Q: Which surface of the target does this binder cover? The target is a bacterial DUF4440 domain-containing protein, and the binder is a 90-residue minibinder.

Target: MKNKILFFLLFWLLLGNAFAQKAKTDTAGTAAILQVLNKQVQAWNQGDITSFMAGYWNSPDLVFVSGTTSTKGWQPTLERYQKTYSSRAKMGTLKFSNLQVSALAKDSAIVLGNWALTRANDHPHGEFTLKFRKFKNGWQIVRDQTTQY

Starting binder: MSKKEKALKEKREAAMEKAIEMIKRLKKEGDANEEAVDEVRAALQDYGVLDNALEDIFEAADEDDAVSPDNLLSVVLDLIEMRLEQRRKQ

Modelled complex:
């Protein structure tokens, strides 16, 4: 009787190991996505909007929404960032917080989070929803919905 | 805050709580399928809490056939919970 219970627990442990391996793969995808966002923050805080844009899918199909204004395409989105943040003072120091990465599928994920800029006279902040897709060369943002509070 | 603004805030928060309870029930009961997604989307619109970010999440799922209904509803739940918490801190 005790030996049969041990067999069932061992069987569950073997299934758990297979599930743990799948979750480990999903965790690696999460880490890669978070690294993209970390590189974006580093680039922004160095005043380098072009390197910040490397986190975005370089495609005419990229969707960026901030407030009520939608911008389609990587190049127009870069230009929108450059116009909005036209000086180091306006860029401030960027921080992301409350990041939650949720897999939608094997090669797509949603990231929820908050952004904040520390500047001399104000602290703009808000939230974002990002859709990530995994391409041959890594994870990239294909849709960004950003809201300022 | 005006009396009207306070009442609207409380109505919005109650709507968010109602949406959270609906999603948690569907997931707990194992009913997180495509019909549940449609029901939740319609309910969020009816409650007046379907904003642009939530629309984007549903649109992302529409564009990707590999998106599971259960994962979609988990993302929607996380967003509404985060927003409700933020509104209560203000």
């Amino acid at each position: 009787m005790k030996n049969k219970i041990l067999f069932f627990l061992l069987f569950w442990l073997l299934l758990g190991n297979a599930f743990a391996q799948k979750a480990k793969t999903d965790t690696a995808g999460t880490a890669a996505i978070l690294q993209v966002l970390n590189k974006q923050v580093q680039a922004w805080n160095q005043g380098d909007i072009t390197s910040f844009m490397a986190g975005y899918w370089n495609s005419p199909d990229l969707v960026f929404v901030s407030g009520t204004t939608s911008t389609k395409g990587w190049q127009p989105t870069l230009e929108r960032y450059q116009k909005t943040y036209s000086s180091r003072a306006k860029m401030g120091t960027l921080k992301f917080s409350n990041l939650q990465v949720s897999a939608l599928a094997k090669d797509s994920a949603i990231v929820l989070g908050n952004w904040a800029l520390t500047r001399a006279n104000d602290h703009p902040h808000g939230e974002f929803t990002l859709k990530f897709r995994k391409f041959k060369n890594g994870w990239q943002i294909v849709r960004d919905q950003t809201t300022q509070y | 805050m005006s009396k009207k603004e306070k009442a609207l805030k409380e109505k919005r928060e109650a709507a968010m709580e109602k949406a959270i309870e609906m999603i948690k029930r569907l997931k707990k009961e194992g009913d997180a399928n495509e019909e549940a997604v449609d029901e939740v989307r319609a309910a969020l619109q009816d409650y007046g809490v379907l904003d642009n970010a939530l629309e984007d999440i549903f649109e992302a799922a529409d564009e990707d056939d590999a998106v599971s209904p259960d994962n979609l509803l988990s993302v929607v739940l996380d967003l509404i919970e985060m927003r409700l918490e933020q509104r209560r801190k203000q």

A: It covers a face made of beta strands, where the target's hydrophobic Leu104, Ile110 and Leu112 lie alongside polar and charged residues such as Glu127, Thr129, Lys131, Arg143 and Gln145. The binder meets them with helices 3 and 4 and the nearby loops. All structures and binding effects here are computed by a predictive model, not measured.

Q: The binder's loop residue Asp64 hydrogen-bonds to target Ser108. How do the predictions rate Asp64Gln: does it help, hurt or make no difference?

A: It hurts predicted binding. The model cannot place this variant reliably, so there are no new contacts to interpret. The loop may need aspartate's shorter reach or its charge. The starting design remains the current lead.

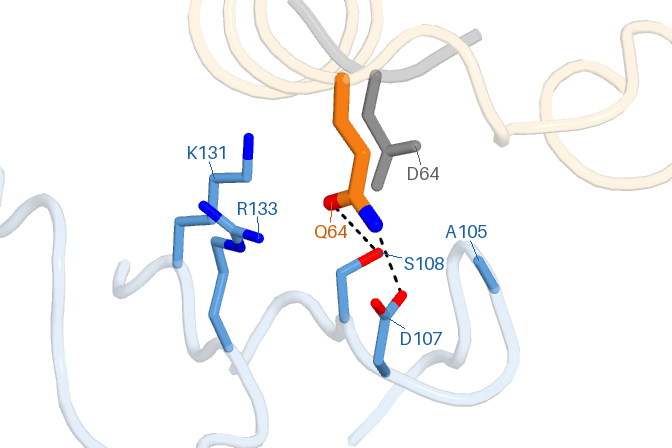
Asp64Gln, with the old side chain in gray, the new one in orange, and target residues including Asp107, Ser108 and Lys131 in blue. Each close-up shows one of several predicted models, with close polar atoms joined by dashes; some don't hold up in repeat predictions, and the text doesn't count them.

Q: Binder Val67, also in a loop, rests against target Leu104. After Val67Ile, does predicted binding go down?

A: Yes, it goes down, and again no dependable arrangement emerges. Isoleucine adds just one carbon, so space may be tight here, though that is only an inference.

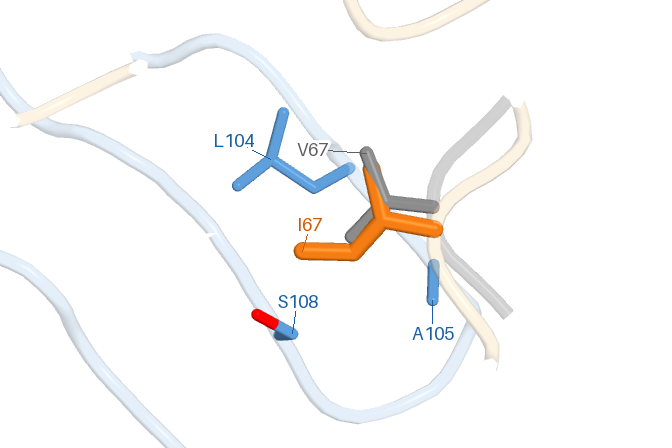
Val67Ile near target Leu104, Ala105 and Ser108.

Q: Met82 in binder helix 4 lies against target Leu112. Which word fits the Met82Phe variant's predicted binding, stronger or weaker?

A: Stronger, by a large margin. The binder shifts, and Phe82 touches target Leu112, Gly113 and Glu127. Binder Val75 now reaches target Leu104, and binder Asp78 hydrogen-bonds to target Ser102, although binder Glu63 loses its salt bridge to target Arg143. Glycine has no side chain, so a broad ring plausibly fills open space over Gly113. This variant becomes the current lead.

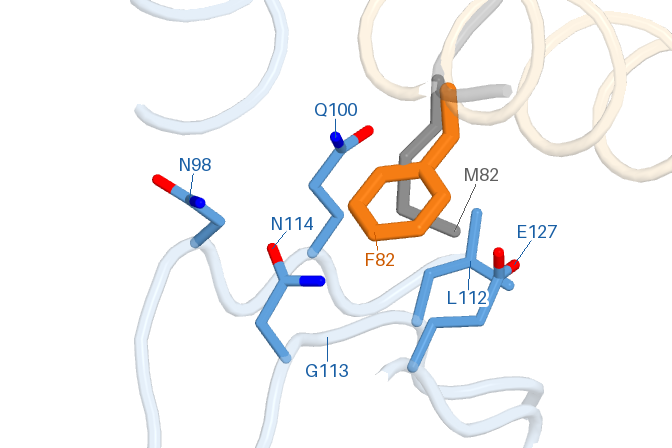
Met82Phe near target Leu112, Gly113 and Glu127, with the old binder laid onto the new pose.

Q: With that ring on target Leu112, Gly113 and Glu127, is a Phe82Arg variant expected to bind worse?

A: Yes, worse. Arg82 still touches Leu112 and Gly113, and it hydrogen-bonds to target Asn114 and the backbone of target Asn98. Further polar contacts appear elsewhere. These probably fail to repay the cost of losing the ring and partly burying a charge, and Phe82 stays.

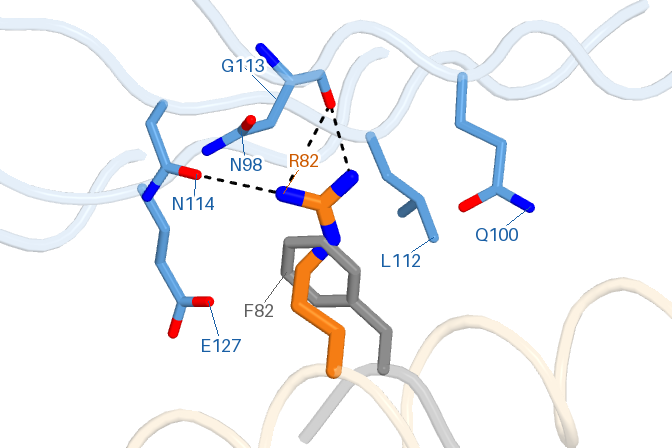
Phe82Arg near target Asn98, Leu112, Gly113 and Asn114.

Q: Glu10 in binder helix 1 has no lasting contact with the target. Does the Glu10Thr variant lose predicted affinity?

A: No, predicted affinity is preserved. Threonine does not engage the target either, which likely explains it. The mutation is not carried forward.

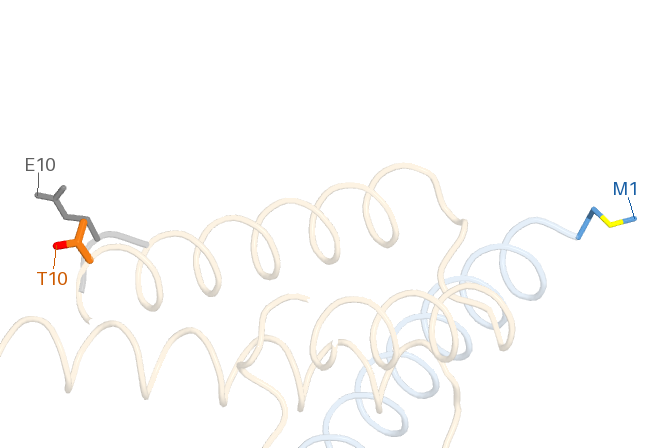
Glu10Thr, shown with target Met1.

Q: Glu81 in binder helix 4 also lacks a stable target contact. How does the Glu81Pro variant bind compared with the current lead?

A: It is predicted to bind more weakly. Proline makes no stable contact itself, but the binder moves. Despite some new contacts, binder Ala53, Val75 and Asp78 lose their links to target Thr129, Ile110 and Ser102, respectively. Proline lacks the backbone hydrogen that a helix uses for bonding, so it may distort helix 4 right beside Phe82.

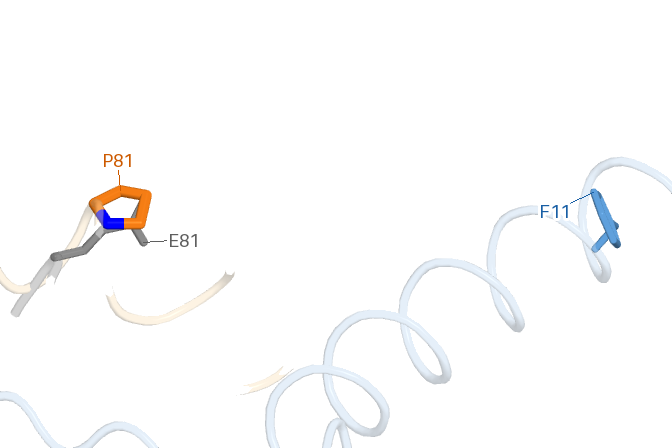
Glu81Pro, shown with target Phe11.

Q: Back at binder Glu10, which has no regular target partner, does Glu10Tyr help, hurt or make no difference?

A: It makes essentially no difference to predicted binding. Even this large ring finds no lasting contact, and the current lead keeps Glu10.

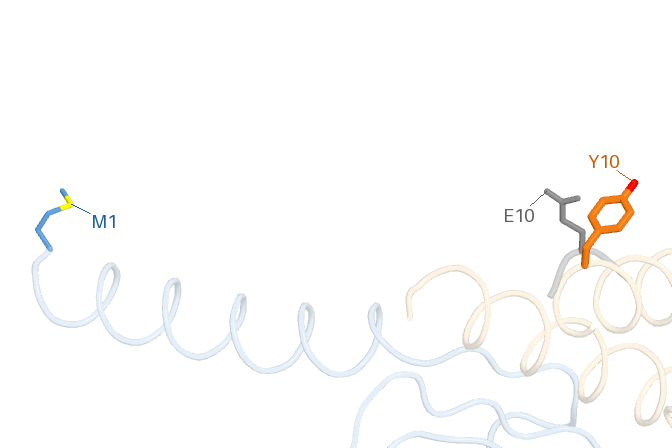
Glu10Tyr, shown with target Met1.

Q: Ala53 in binder helix 3 touches target Thr129, and its backbone hydrogen-bonds to target Gln145. Does binding go down after Ala53Ser?

A: No, it stays level in the predictions. Serine keeps the Thr129 contact, though the backbone bond is no longer seen. It is probably small enough to fit the same space. Ala53 is retained.

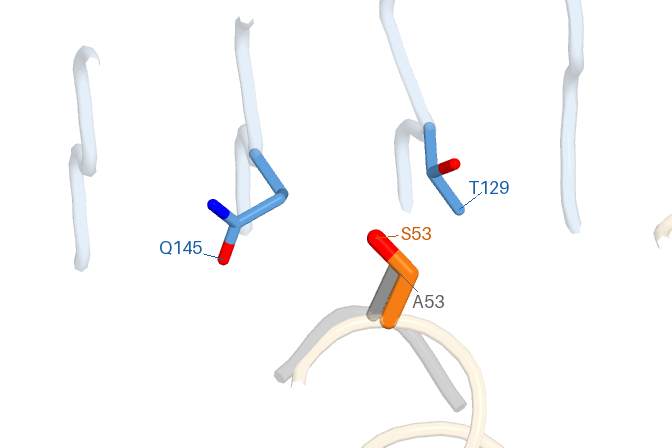
Ala53Ser near target Thr129 and Gln145.

Q: Glu13 in binder helix 1 makes no persistent target contact. Is the Glu13Leu variant's predicted binding stronger or weaker?

A: Neither; it is about equal. Leucine finds no partner either. A salt bridge appears between binder Arg87 and target Glu127 without evident benefit, and the current lead is unchanged.

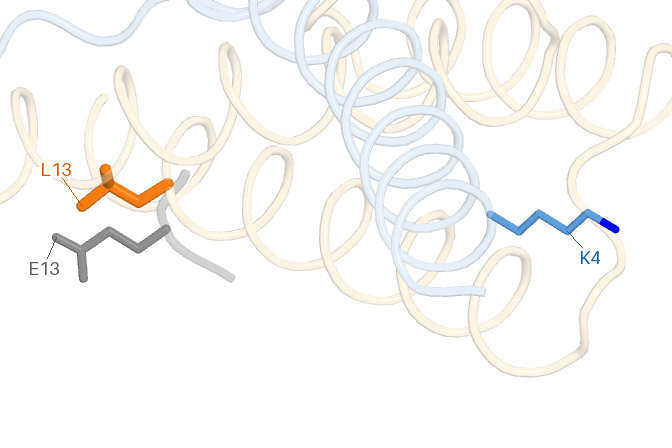
Glu13Leu, shown with target Lys4.

Q: Arg88, near the end of binder helix 4, has no firm contact with the target. Is the Arg88Leu variant going to bind worse?

A: No, it is expected to bind about equally. Leucine also stays unengaged, suggesting that this side chain contributes little to the interface. It is not adopted.

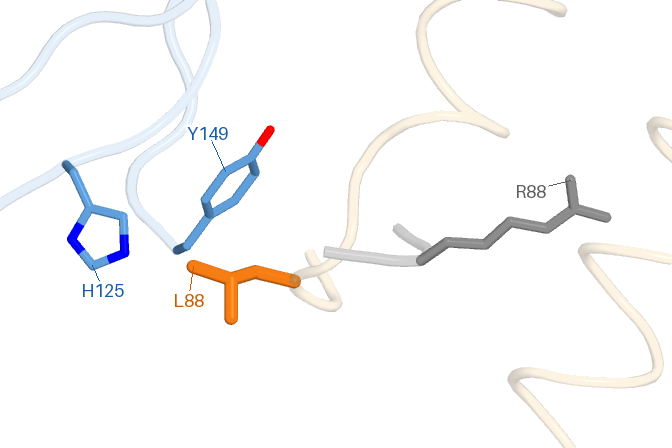
Arg88Leu with target His125 and Tyr149, the old binder laid onto the new pose.

Q: Ala60 in binder helix 3 only grazes target Leu104 and Lys131. Does the Ala60Trp variant lose affinity?

A: No, computed affinity holds about steady. Tryptophan lies against target Leu104, Ile110 and Lys131, so there is evidently room for it. The contacts do not explain why the extra packing brings no gain, and Ala60 stays.

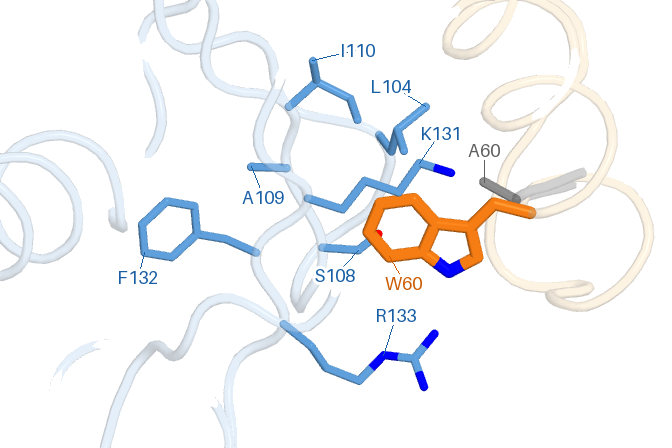
Ala60Trp near target Leu104, Ile110 and Lys131.

Q: Glu17 in binder helix 1 has no consistent target partner. How does the Glu17Arg variant compare with the current lead?

A: It is modelled to bind much as the current lead does. Arginine forms no lasting contact, so the reversed charge probably goes unfelt at the interface. It is not kept.

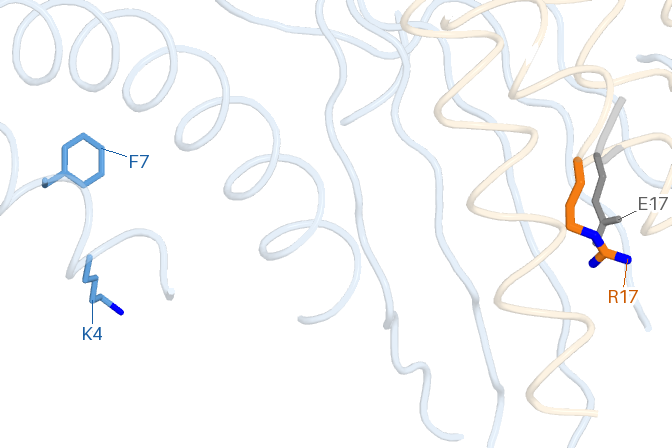
Glu17Arg, shown with target Lys4 and Phe7.

Q: In the current lead, Asp56 of binder helix 3 lies against target Arg143 and forms a salt bridge with it. Is Asp56Ser helpful, harmful or neutral?

A: Helpful, according to the predictions. Serine still touches Arg143, without the salt bridge. Meanwhile, binder Asp51 gains a hydrogen bond to target Gln145, and binder Leu79 meets target Thr129. The smaller side chain may let the surrounding interface settle more snugly. Ser56 joins Phe82 in the current lead.

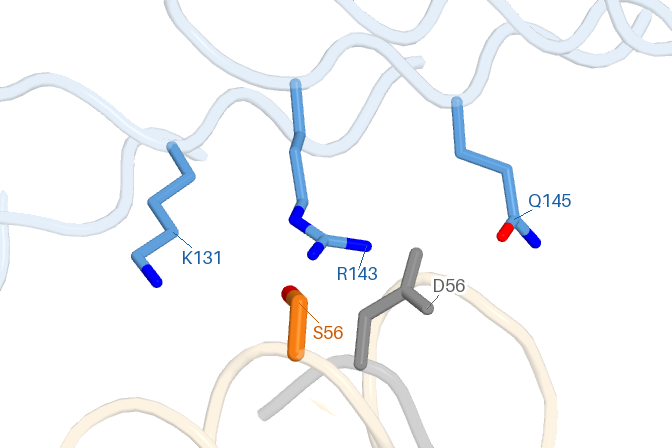
Asp56Ser near target Lys131, Arg143 and Gln145.

Q: With Ser56 in place, binder Phe82 still covers target Leu112, Gly113 and Glu127. Does predicted binding go down with Phe82Arg in this setting?

A: Yes, it goes down. Arginine again hydrogen-bonds to target Asn98 and Asn114 and touches Leu112, but it leaves Gly113 and Glu127. Binder Asp51 and Ala53 lose their hydrogen bonds to target Gln145, and binder Val75 parts from target Leu104. New polar bonds again seem a poor substitute for the ring.

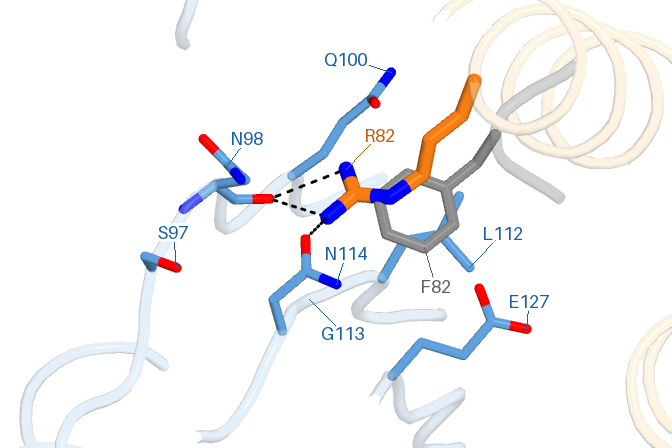
Phe82Arg near target Asn98, Leu112, Asn114 and Glu127.

Q: Phe82Thr replaces that same ring, on target Leu112, Gly113 and Glu127, with a small polar side chain. Is predicted binding stronger or weaker?

A: Weaker, and greatly so. Threonine merely brushes target Gln100, and the binder shifts. Binder Ser56 and Ala60 gain contacts, but the hydrogen bonds from binder Asp51 and Ala53 to target Gln145 disappear. Threonine is probably too short to reach the Leu112 patch, which methionine, arginine and phenylalanine all touch.

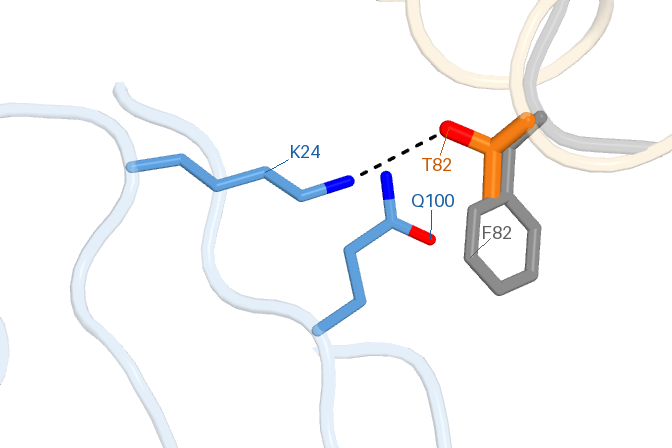
Phe82Thr with target Lys24 and Gln100, the old binder laid onto the new pose.

Q: Val75 in binder helix 4 sits against target Leu104 and Ile110. Is the Val75Ala variant expected to bind worse?

A: No, better. Alanine only skims target Ser102, Leu104 and Ile110, but binder Asn52 gains a hydrogen bond to target Arg143, and binder Asn71 settles against target Leu104. Less bulk may let the helix seat more comfortably, and alanine also favors helices more than valine does. The current lead now includes Ala75.

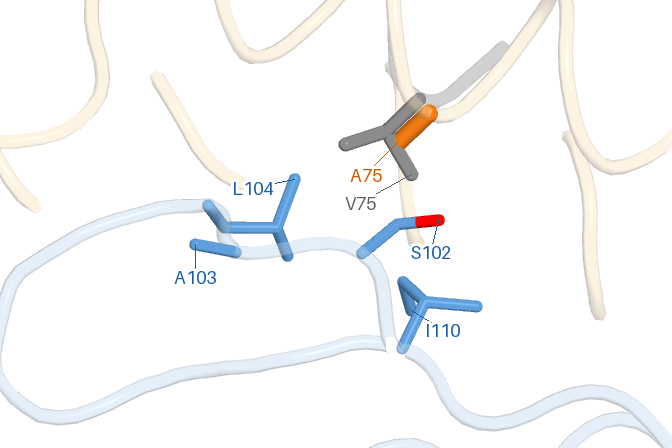
Val75Ala near target Ser102, Leu104 and Ile110.

Q: The binder's loop residue Ser68 makes only glancing contact with target Leu104. Does the Ser68Leu variant lose affinity?

A: Yes, predicted affinity drops. Leucine contacts Leu104 just as lightly, while binder Asp51 and Ala53 lose their hydrogen bonds to target Gln145, and binder Asn52 loses its bond to target Arg143. A change in loop shape may be passed along to those positions.

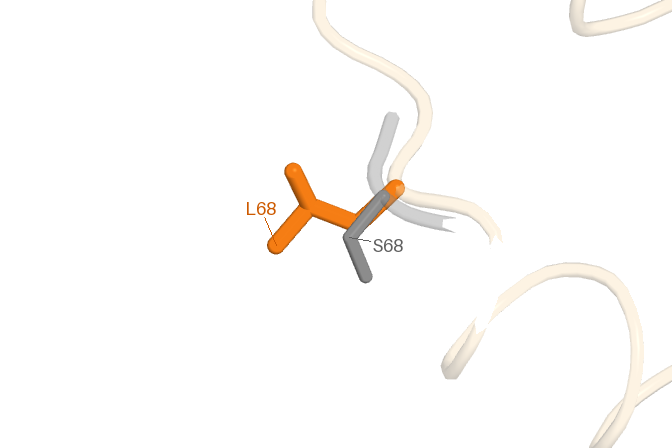
Ser68Leu, with no target residue close enough to be drawn.

Q: Ser68Tyr puts a ring on that same binder position, where serine grazes target Leu104. How does this variant bind compared with the current lead?

A: It is predicted to bind more weakly. Tyrosine hardly touches Leu104, and the same hydrogen bonds vanish as with leucine. Two different bulky residues having the same effect suggests that the loop prefers a small one.

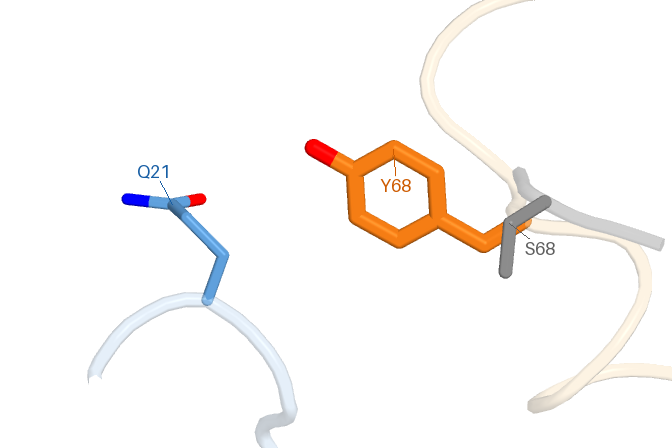
Ser68Tyr, shown with target Gln21.

Q: Which design comes out best overall?

A: The one carrying Met82Phe, Asp56Ser and Val75Ala. It is predicted to bind far better than the starting design, with a confidently modelled interface.

Its sequence is: MSKKEKALKEKREAAMEKAIEMIKRLKKEGDANEEAVDEVRAALQDYGVLDNALESIFEAADEDDAVSPDNLLSAVLDLIEFRLEQRRKQ

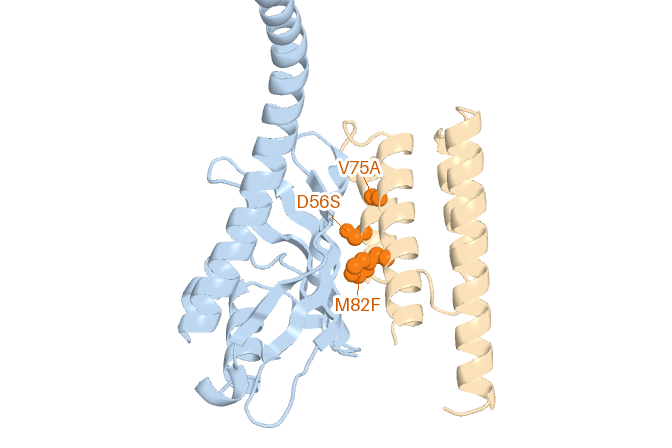
The whole final complex, with the target in pale blue, the binder in pale orange, and side chains that differ from the start as orange spheres.

Q: What does this target want from a binder?

A: Above all, the predictions favor an aromatic ring at binder position 82, over target Leu112 and Gly113. Phenylalanine does much better there than methionine or threonine, and better than arginine. Binder Ile57, Val67 and Leu79 add hydrophobic cover on target Ile110, Leu104 and Leu112, respectively. Small side chains are favored at binder positions 56 and 75, where serine and alanine give up local interactions while contacts form elsewhere.

Polar contacts surround this packing. Binder Asp51 and the Ala53 backbone bond to target Gln145, binder Asn52 to target Arg143, and binder Asp78 to target Ser102. Binder Glu63 and Arg83 form salt bridges with target Lys131 and Glu127. The individual worth of these contacts remains uncertain.

Within the binder, the mutations at positions 10, 13, 17 and 88 change little, as do Ala53Ser and Ala60Trp. The predictions argue against proline at position 81 in helix 4, and against enlarging the loop residues Asp64, Val67 and Ser68.